Mutating a nanobody against a Clostridium helix-turn-helix protein

The starting design is a 120-residue nanobody that lies along a mostly helical face of its target, a DNA-binding helix-turn-helix protein from Clostridium. All structures and binding effects here are computed predictions, not measurements.

Target sequence: MEILTLGEKIKRRRKELDMTLKDLAADRITPGQISLVESGRSNPSMDLLEYLAGALKTSTEYLMESEETQAEKICMYYEQMAEAYILTEDYITAEKYIENAMFYAEKYNLEYRKAKNLHLRATIHKRKR

Starting nanobody: QVKLQQSGGGLVQPGGSLRLSCAASESISSSDLVGWYRQAPGNQRELVATILPGGSTAYADSVKGRFTISRDNAKNTVYLQMNNLEPGDTAVYYCNLLRPYSPPEAEPYWGQGTQVTVSS

Computed backbone of the complex, before any changes:
């Protein structure tokens, strides 16, 4: 699972659709301006963002989602997986998912996610007794 | 986007049984995590039964031996068979489907909830 900037989301989706910068720019904007947006050096207007979402067959909601929100969703996925494996008493697998969640929680300074995962670790130690 | 439609539930006497159903609008993959959560008033939502990726099942200690989770892949449906119900099982029950984060699908899917009330 990957966390992407706005520009990286645009570039990846453009390449998935096998589009050049010129193809995405069309007659709406210049290829140079698209390149600046993709590199994070230019911040697109809402009107341009709506055009790009349409041309890239995606939503403005996806393009605008912050890195922190993306990281939080990844943490929550790993936390649910860990909870399920705790019930199976597969603590090796549960701890692996907790480590994955903690990596993103620490990298993005997600204090609530850190606390949740420390609680999951404590639950494992308690159950091992 | 997956929609989860729950059915079943209701009022039952202690010692009774209920079967909850959760129909998904799409096929449930073997890589999906499916489960049943419950939430009683004043409590946090808790996982009570799950089918892991690969098909193994697990249960919370409070329901082991009484509850059975199953699924019918042809019907895209997950079930919770609840036997020998106790007043402590009174809660709103939610089915859940979890897929790996894959934008734009970024969140677990939840059923609408169904009330189970165990009362003498």
């Amino acid at each position: 699972m990957e966390i992407l900037t706005l520009g990286e989301k645009i570039k990846r989706r453009r390449k998935e659709l096998d589009m050049t910068l010129k193809d995405l720019a069309a007659d709406r904007i210049t290829p140079g301006q698209i390149s600046l947006v993709e590199s994070g050096r230019s911040n697109p207007s809402m009107d341009l963002l709506e055009y790009l979402a349409g041309a890239l067959k995606t939503s403005t909601e996806y393009l605008m989602e912050s890195e922190e929100t993306q990281a939080e969703k990844i943490c929550m996925y790993y936390e649910q997986m860990a909870e399920a494996y705790i019930l199976t008493e597969d603590y090796i697998t549960a701890e692996k998912y907790i480590e994955n969640a903690m990596f993103y929680a620490e990298k993005y300074n997600l204090e609530y996610r850190k606390a949740k995962n420390l609680h999951l670790r404590a639950t494992i130690h308690k159950r091992k007794r | 986007q997956v929609k989860l439609q729950q059915s079943g539930g209701g009022l039952v006497q202690p010692g009774g049984s209920l079967r909850l159903s959760c129909a998904a609008s799409e096929s449930i993959s073997s890589s999906d995590l499916v489960g049943w959560y419950r939430q009683a008033p004043g409590n946090q939502r808790e996982l009570v039964a799950t089918i892991l990726p690969g098909g193994s099942t697990a249960y919370a200690d409070s329901v082991k031996g009484r509850f059975t989770i199953s699924r019918d892949n042809a019907k895209n449906t997950v079930y919770l068979q609840m036997n020998n119900l106790e007043p402590g099982d009174t809660a709103v029950y939610y089915c859940n489907l979890l897929r790996p984060y894959s934008p734009p699908e970024a969140e677990p899917y939840w059923g609408q909830g169904t009330q189970v009330t165990v009362s003498s």

Residues are numbered sequentially along each chain, not by an antibody scheme. The binder's Leu33 in CDR1, Leu52 and Pro53 in CDR2, and Leu98 in CDR3 cover a largely nonpolar strip from target Tyr77 to Thr88. Further along CDR3, Tyr101 lies against target Met1 and Ile74, and Glu107 forms a salt bridge with target Lys73. Each candidate is built on and compared with the reference, the best design so far.

The first candidate puts arginine in place of Pro100 and tryptophan in place of Tyr101. The modeled complex suggests that binding hardly changes. Arg100 keeps proline's contact with target Tyr77 and adds Met1, while Trp101 retains only Met1 and loses tyrosine's hydrogen bond to target Glu65. Gains and losses may cancel, and neither mutation is kept.

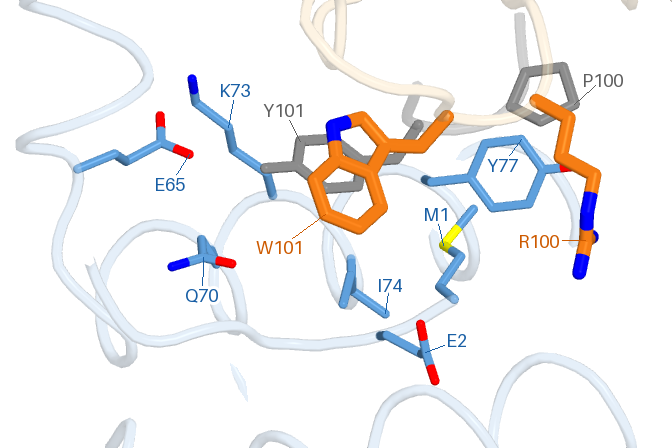
Tryptophan in place of Tyr101 and arginine in place of Pro100, with old side chains gray, new ones orange, and target residues including Met1, Glu65 and Tyr77 blue. Throughout, dashed lines are the polar contacts of just the one model drawn; the text goes by what most predictions agree on, which may be fewer bonds.

With aspartate in place of Leu33, predicted affinity decreases. Leucine touches target Gln80, Met81 and Ala84, whereas aspartate reaches only Met81. A short, charged side chain probably pays to shed its water here and gets little back.

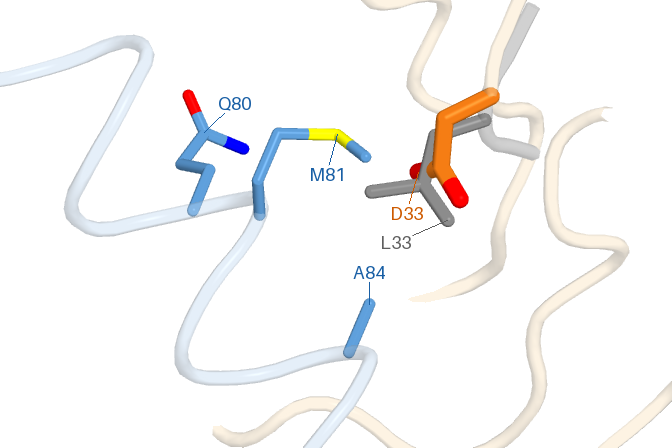
Aspartate in place of Leu33, beside target Gln80, Met81 and Ala84.

Methionine in place of Leu52, with isoleucine in place of Pro53, is expected to leave affinity about the same. Met52 covers target Ala84, Tyr85 and Thr88 as leucine does, while Ile53 only grazes proline's partner, target Met81. The patch seems to tolerate this nonpolar exchange, but the reference stays.

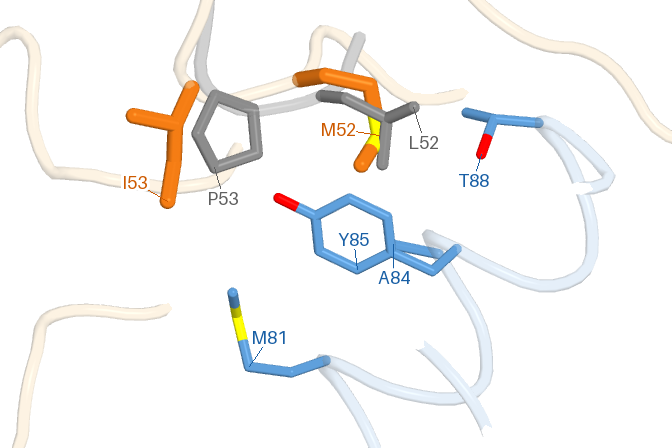
Methionine in place of Leu52 and isoleucine in place of Pro53, near target Met81, Ala84, Tyr85 and Thr88.

Serine in place of Leu52, with tyrosine in place of Leu98, falls far below the reference in predicted binding. No reliable bound arrangement emerges, so there are no new contacts to read. Serine may cover too little of target Ala84 and Tyr85, or tyrosine may crowd leucine's space by target Tyr77, Gln80 and Met81.

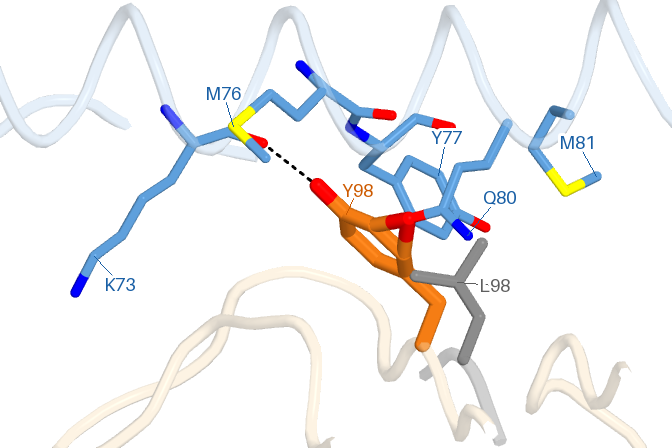
Tyrosine in place of Leu98, with target residues including Tyr77, Gln80 and Met81.

For glutamate in place of Ala106, in CDR3, the model suggests no real change in binding. Alanine touches target Lys73, but glutamate finds no lasting partner despite that nearby positive charge. The starting design remains the reference.

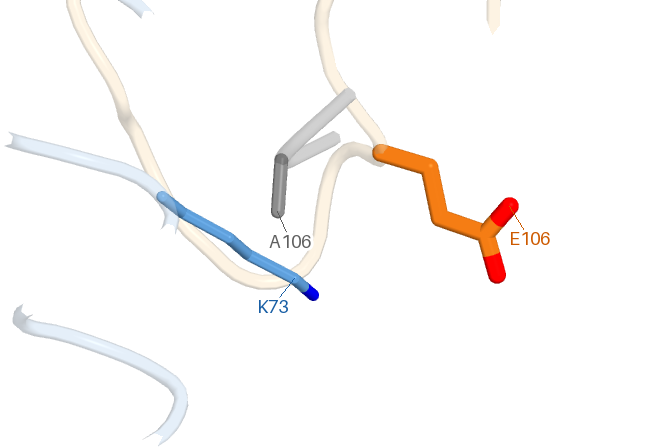
Glutamate in place of Ala106, with target Lys73.

With isoleucine in place of Leu52 and arginine in place of Ala106, predicted affinity increases, and this candidate becomes the reference. Ile52 keeps leucine's partners, while Arg106 trades alanine's contact with target Lys73 for glancing ones in the same area. The contacts do not explain the gain, and neither mutation can take sole credit.

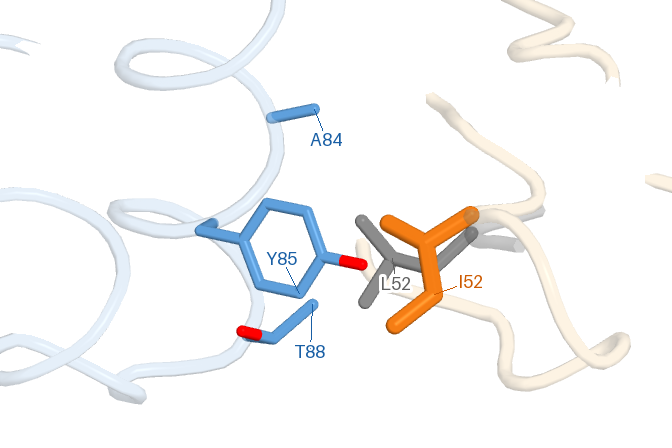
Isoleucine in place of Leu52, beside target Ala84, Tyr85 and Thr88.

Tryptophan in place of Pro53, with tyrosine in place of Glu107, is expected to lower affinity. Proline rests against target Met81 and Tyr85, but tryptophan merely brushes Tyr85. Tyr107 meets target Tyr77 and gives up the salt bridge to Lys73. Either the bulky indole or the lost charge pair could be responsible.

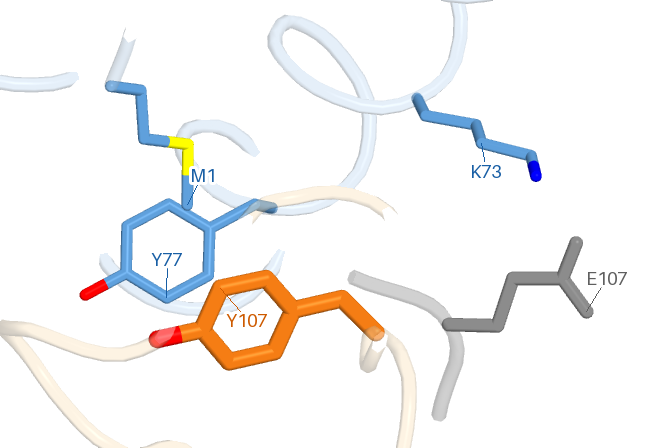
Tyrosine in place of Glu107, with target Met1, Lys73 and Tyr77.

Arginine in place of Glu107, with lysine in place of Pro108, lands below the reference in predicted binding. Arg107 lies against target Met1 and Tyr77, and Lys108 hydrogen-bonds to target Gln80, which proline simply touches. The salt bridge is again gone, and added positive charge near target Lys73 may be unwelcome.

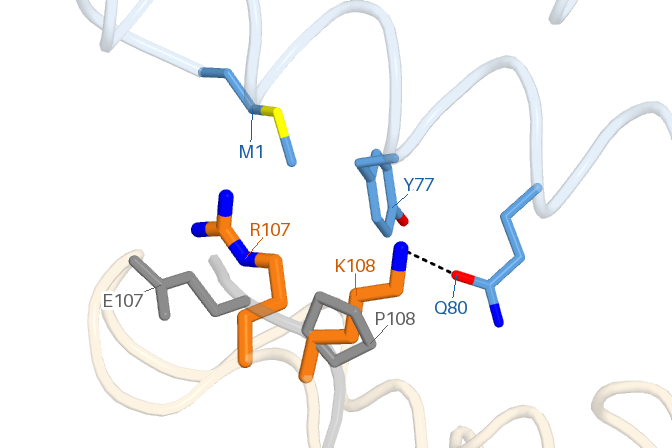
Arginine in place of Glu107 and lysine in place of Pro108, with the old binder overlaid on the new pose near target Met1, Tyr77 and Gln80.

The modeled complex suggests that leucine in place of Pro104 tightens binding, and the mutation is carried forward. This CDR3 position switches from target Tyr62 to Arg13, while the binder's Tyr101 gains contact with target Lys73, Ile74 and Tyr77. Removing proline's backbone constraint may let the loop settle better.

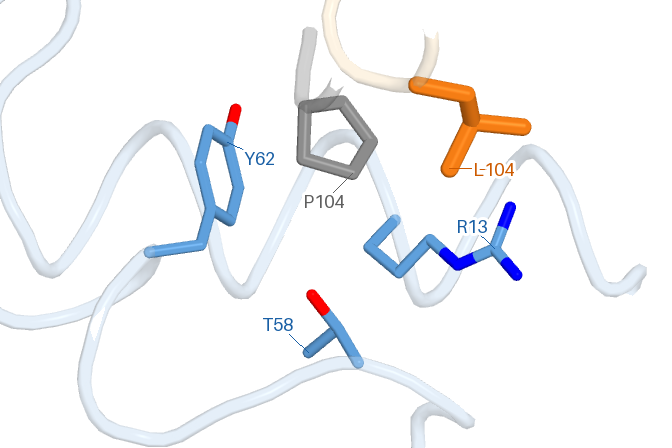
Leucine in place of Pro104, with target Arg13, Thr58 and Tyr62.

With leucine in place of Ile52 and phenylalanine in place of Pro108, predicted affinity drops sharply. Position 52 keeps its partners. Where proline skims target Gln80, Phe108 spreads across Lys73, Met76, Tyr77 and Gln80, and the binder's Tyr101 loses target Lys73 and Ile74. The new ring may displace more useful contacts, though its effect cannot be separated from the reversal at 52.

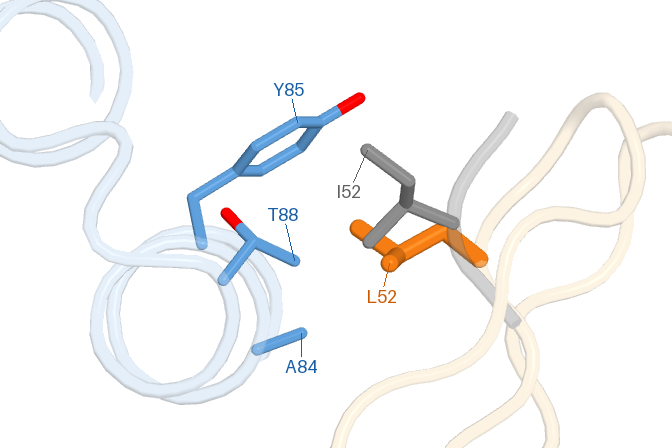
Leucine in place of Ile52, beside target Ala84, Tyr85 and Thr88.

Threonine in place of Leu33 is expected to lower affinity. Like aspartate, it holds target Met81 but loses Gln80 and Ala84. Since threonine is neutral, the two results suggest that this position needs nonpolar reach, beyond simply avoiding charge.

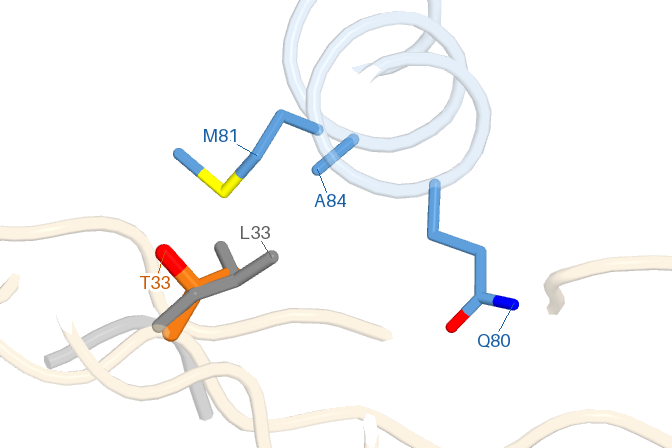
Threonine in place of Leu33, beside target Gln80, Met81 and Ala84.

Methionine in place of Leu33, with glutamate in place of Leu98, comes out below the reference in computed affinity. Met33 preserves leucine's contacts. Glu98 stays against target Tyr77 and hydrogen-bonds to Gln80, but loses Met81. A carboxylate on this nonpolar strip is a plausible cause, although neither mutation is tested alone.

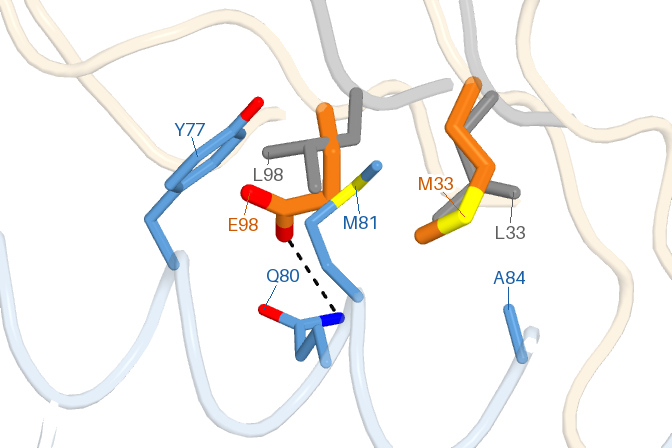
Methionine in place of Leu33 and glutamate in place of Leu98, near target Tyr77, Gln80, Met81 and Ala84.

The model suggests that valine in place of Ile52, with phenylalanine in place of Tyr101, strengthens binding, and both join the reference. Val52 still covers target Ala84, Tyr85 and Thr88, and Phe101 keeps target Met1, Lys73, Ile74 and Tyr77. The binder's Arg106 also gains contact with target Glu65. Slightly smaller side chains may seat more easily, but their contributions are not separated.

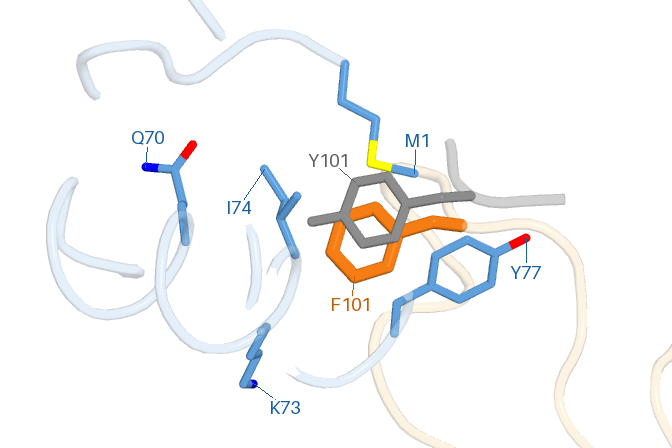
Phenylalanine in place of Tyr101, among target Met1, Gln70, Lys73, Ile74 and Tyr77.

With phenylalanine in place of Pro53 and tyrosine in place of Phe101, predicted affinity decreases. Phe53 keeps target Met81 but swaps close contact with Tyr85 for a backbone hydrogen bond. Tyr101 leaves target Tyr77 for Gln70 and hydrogen-bonds to Glu65, which the binder's Arg106 lets go. The new hydrogen bonds apparently do not repay what is lost.

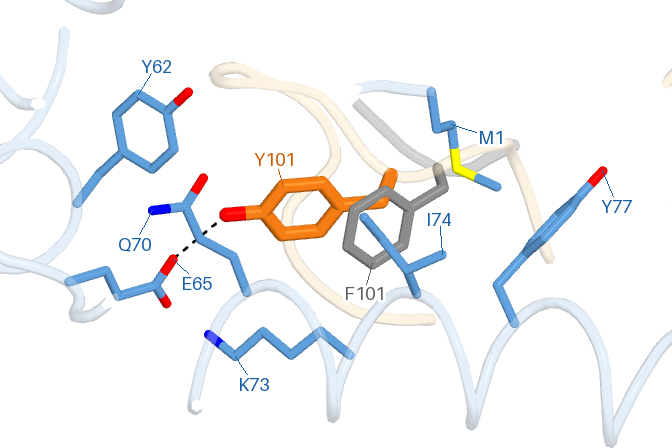
Tyrosine in place of Phe101, with target residues including Glu65, Gln70 and Tyr77.

Isoleucine in place of Phe101 is expected to weaken binding, so phenylalanine stays. Isoleucine adds target Tyr78 and a backbone hydrogen bond to Tyr77 but loses Lys73, and the binder's Arg106 again parts from target Glu65. A flat phenyl ring probably spans this site better than a branched chain.

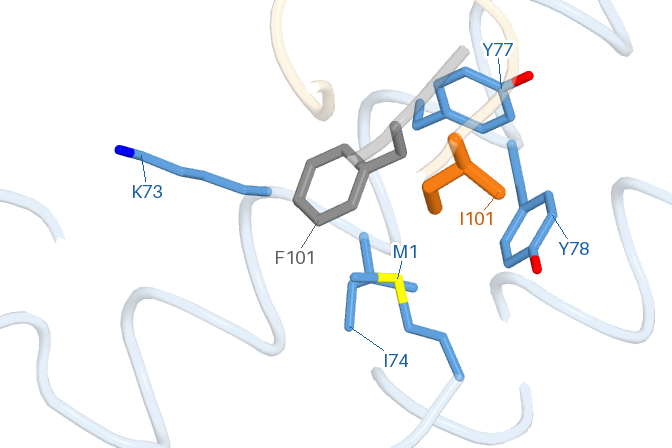
Isoleucine in place of Phe101, among target Met1, Lys73, Ile74, Tyr77 and Tyr78.

The best design overall carries valine in place of Leu52, phenylalanine in place of Tyr101, leucine in place of Pro104 and arginine in place of Ala106. It is predicted to bind far better than the start, with a confidently modeled interface.

Final nanobody: QVKLQQSGGGLVQPGGSLRLSCAASESISSSDLVGWYRQAPGNQRELVATIVPGGSTAYADSVKGRFTISRDNAKNTVYLQMNNLEPGDTAVYYCNLLRPFSPLEREPYWGQGTQVTVSS

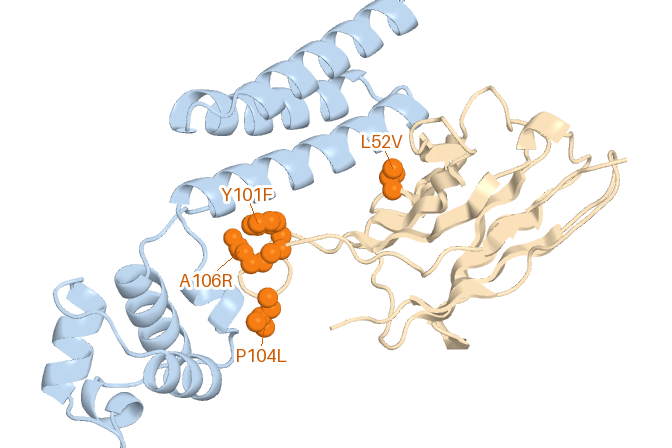
The final complex, with the target pale blue, the binder pale orange and side chains that differ from the start as orange spheres.

Against this target, the predictions favor moderately sized nonpolar side chains along the helix from Tyr77 to Thr88: leucine at binder positions 33 and 98, proline at 53, and valine or isoleucine at 52, though those two only ever arrive alongside other mutations. The binder's Tyr37 and Asn96 supply hydrogen bonds to target Gln80 within that strip.

In CDR3, the predictions favor phenylalanine at 101 and leucine at 104, which rests on target Thr58 in the final model. Charges there have clear partners, with binder Glu107 paired to target Lys73 and binder Arg106 to target Glu65. The predictions argue against short polar residues at 33 and, less certainly because the mutations come in pairs, against serine at 52, glutamate or tyrosine at 98, aromatic rings at 53 or 108, and giving up Glu107.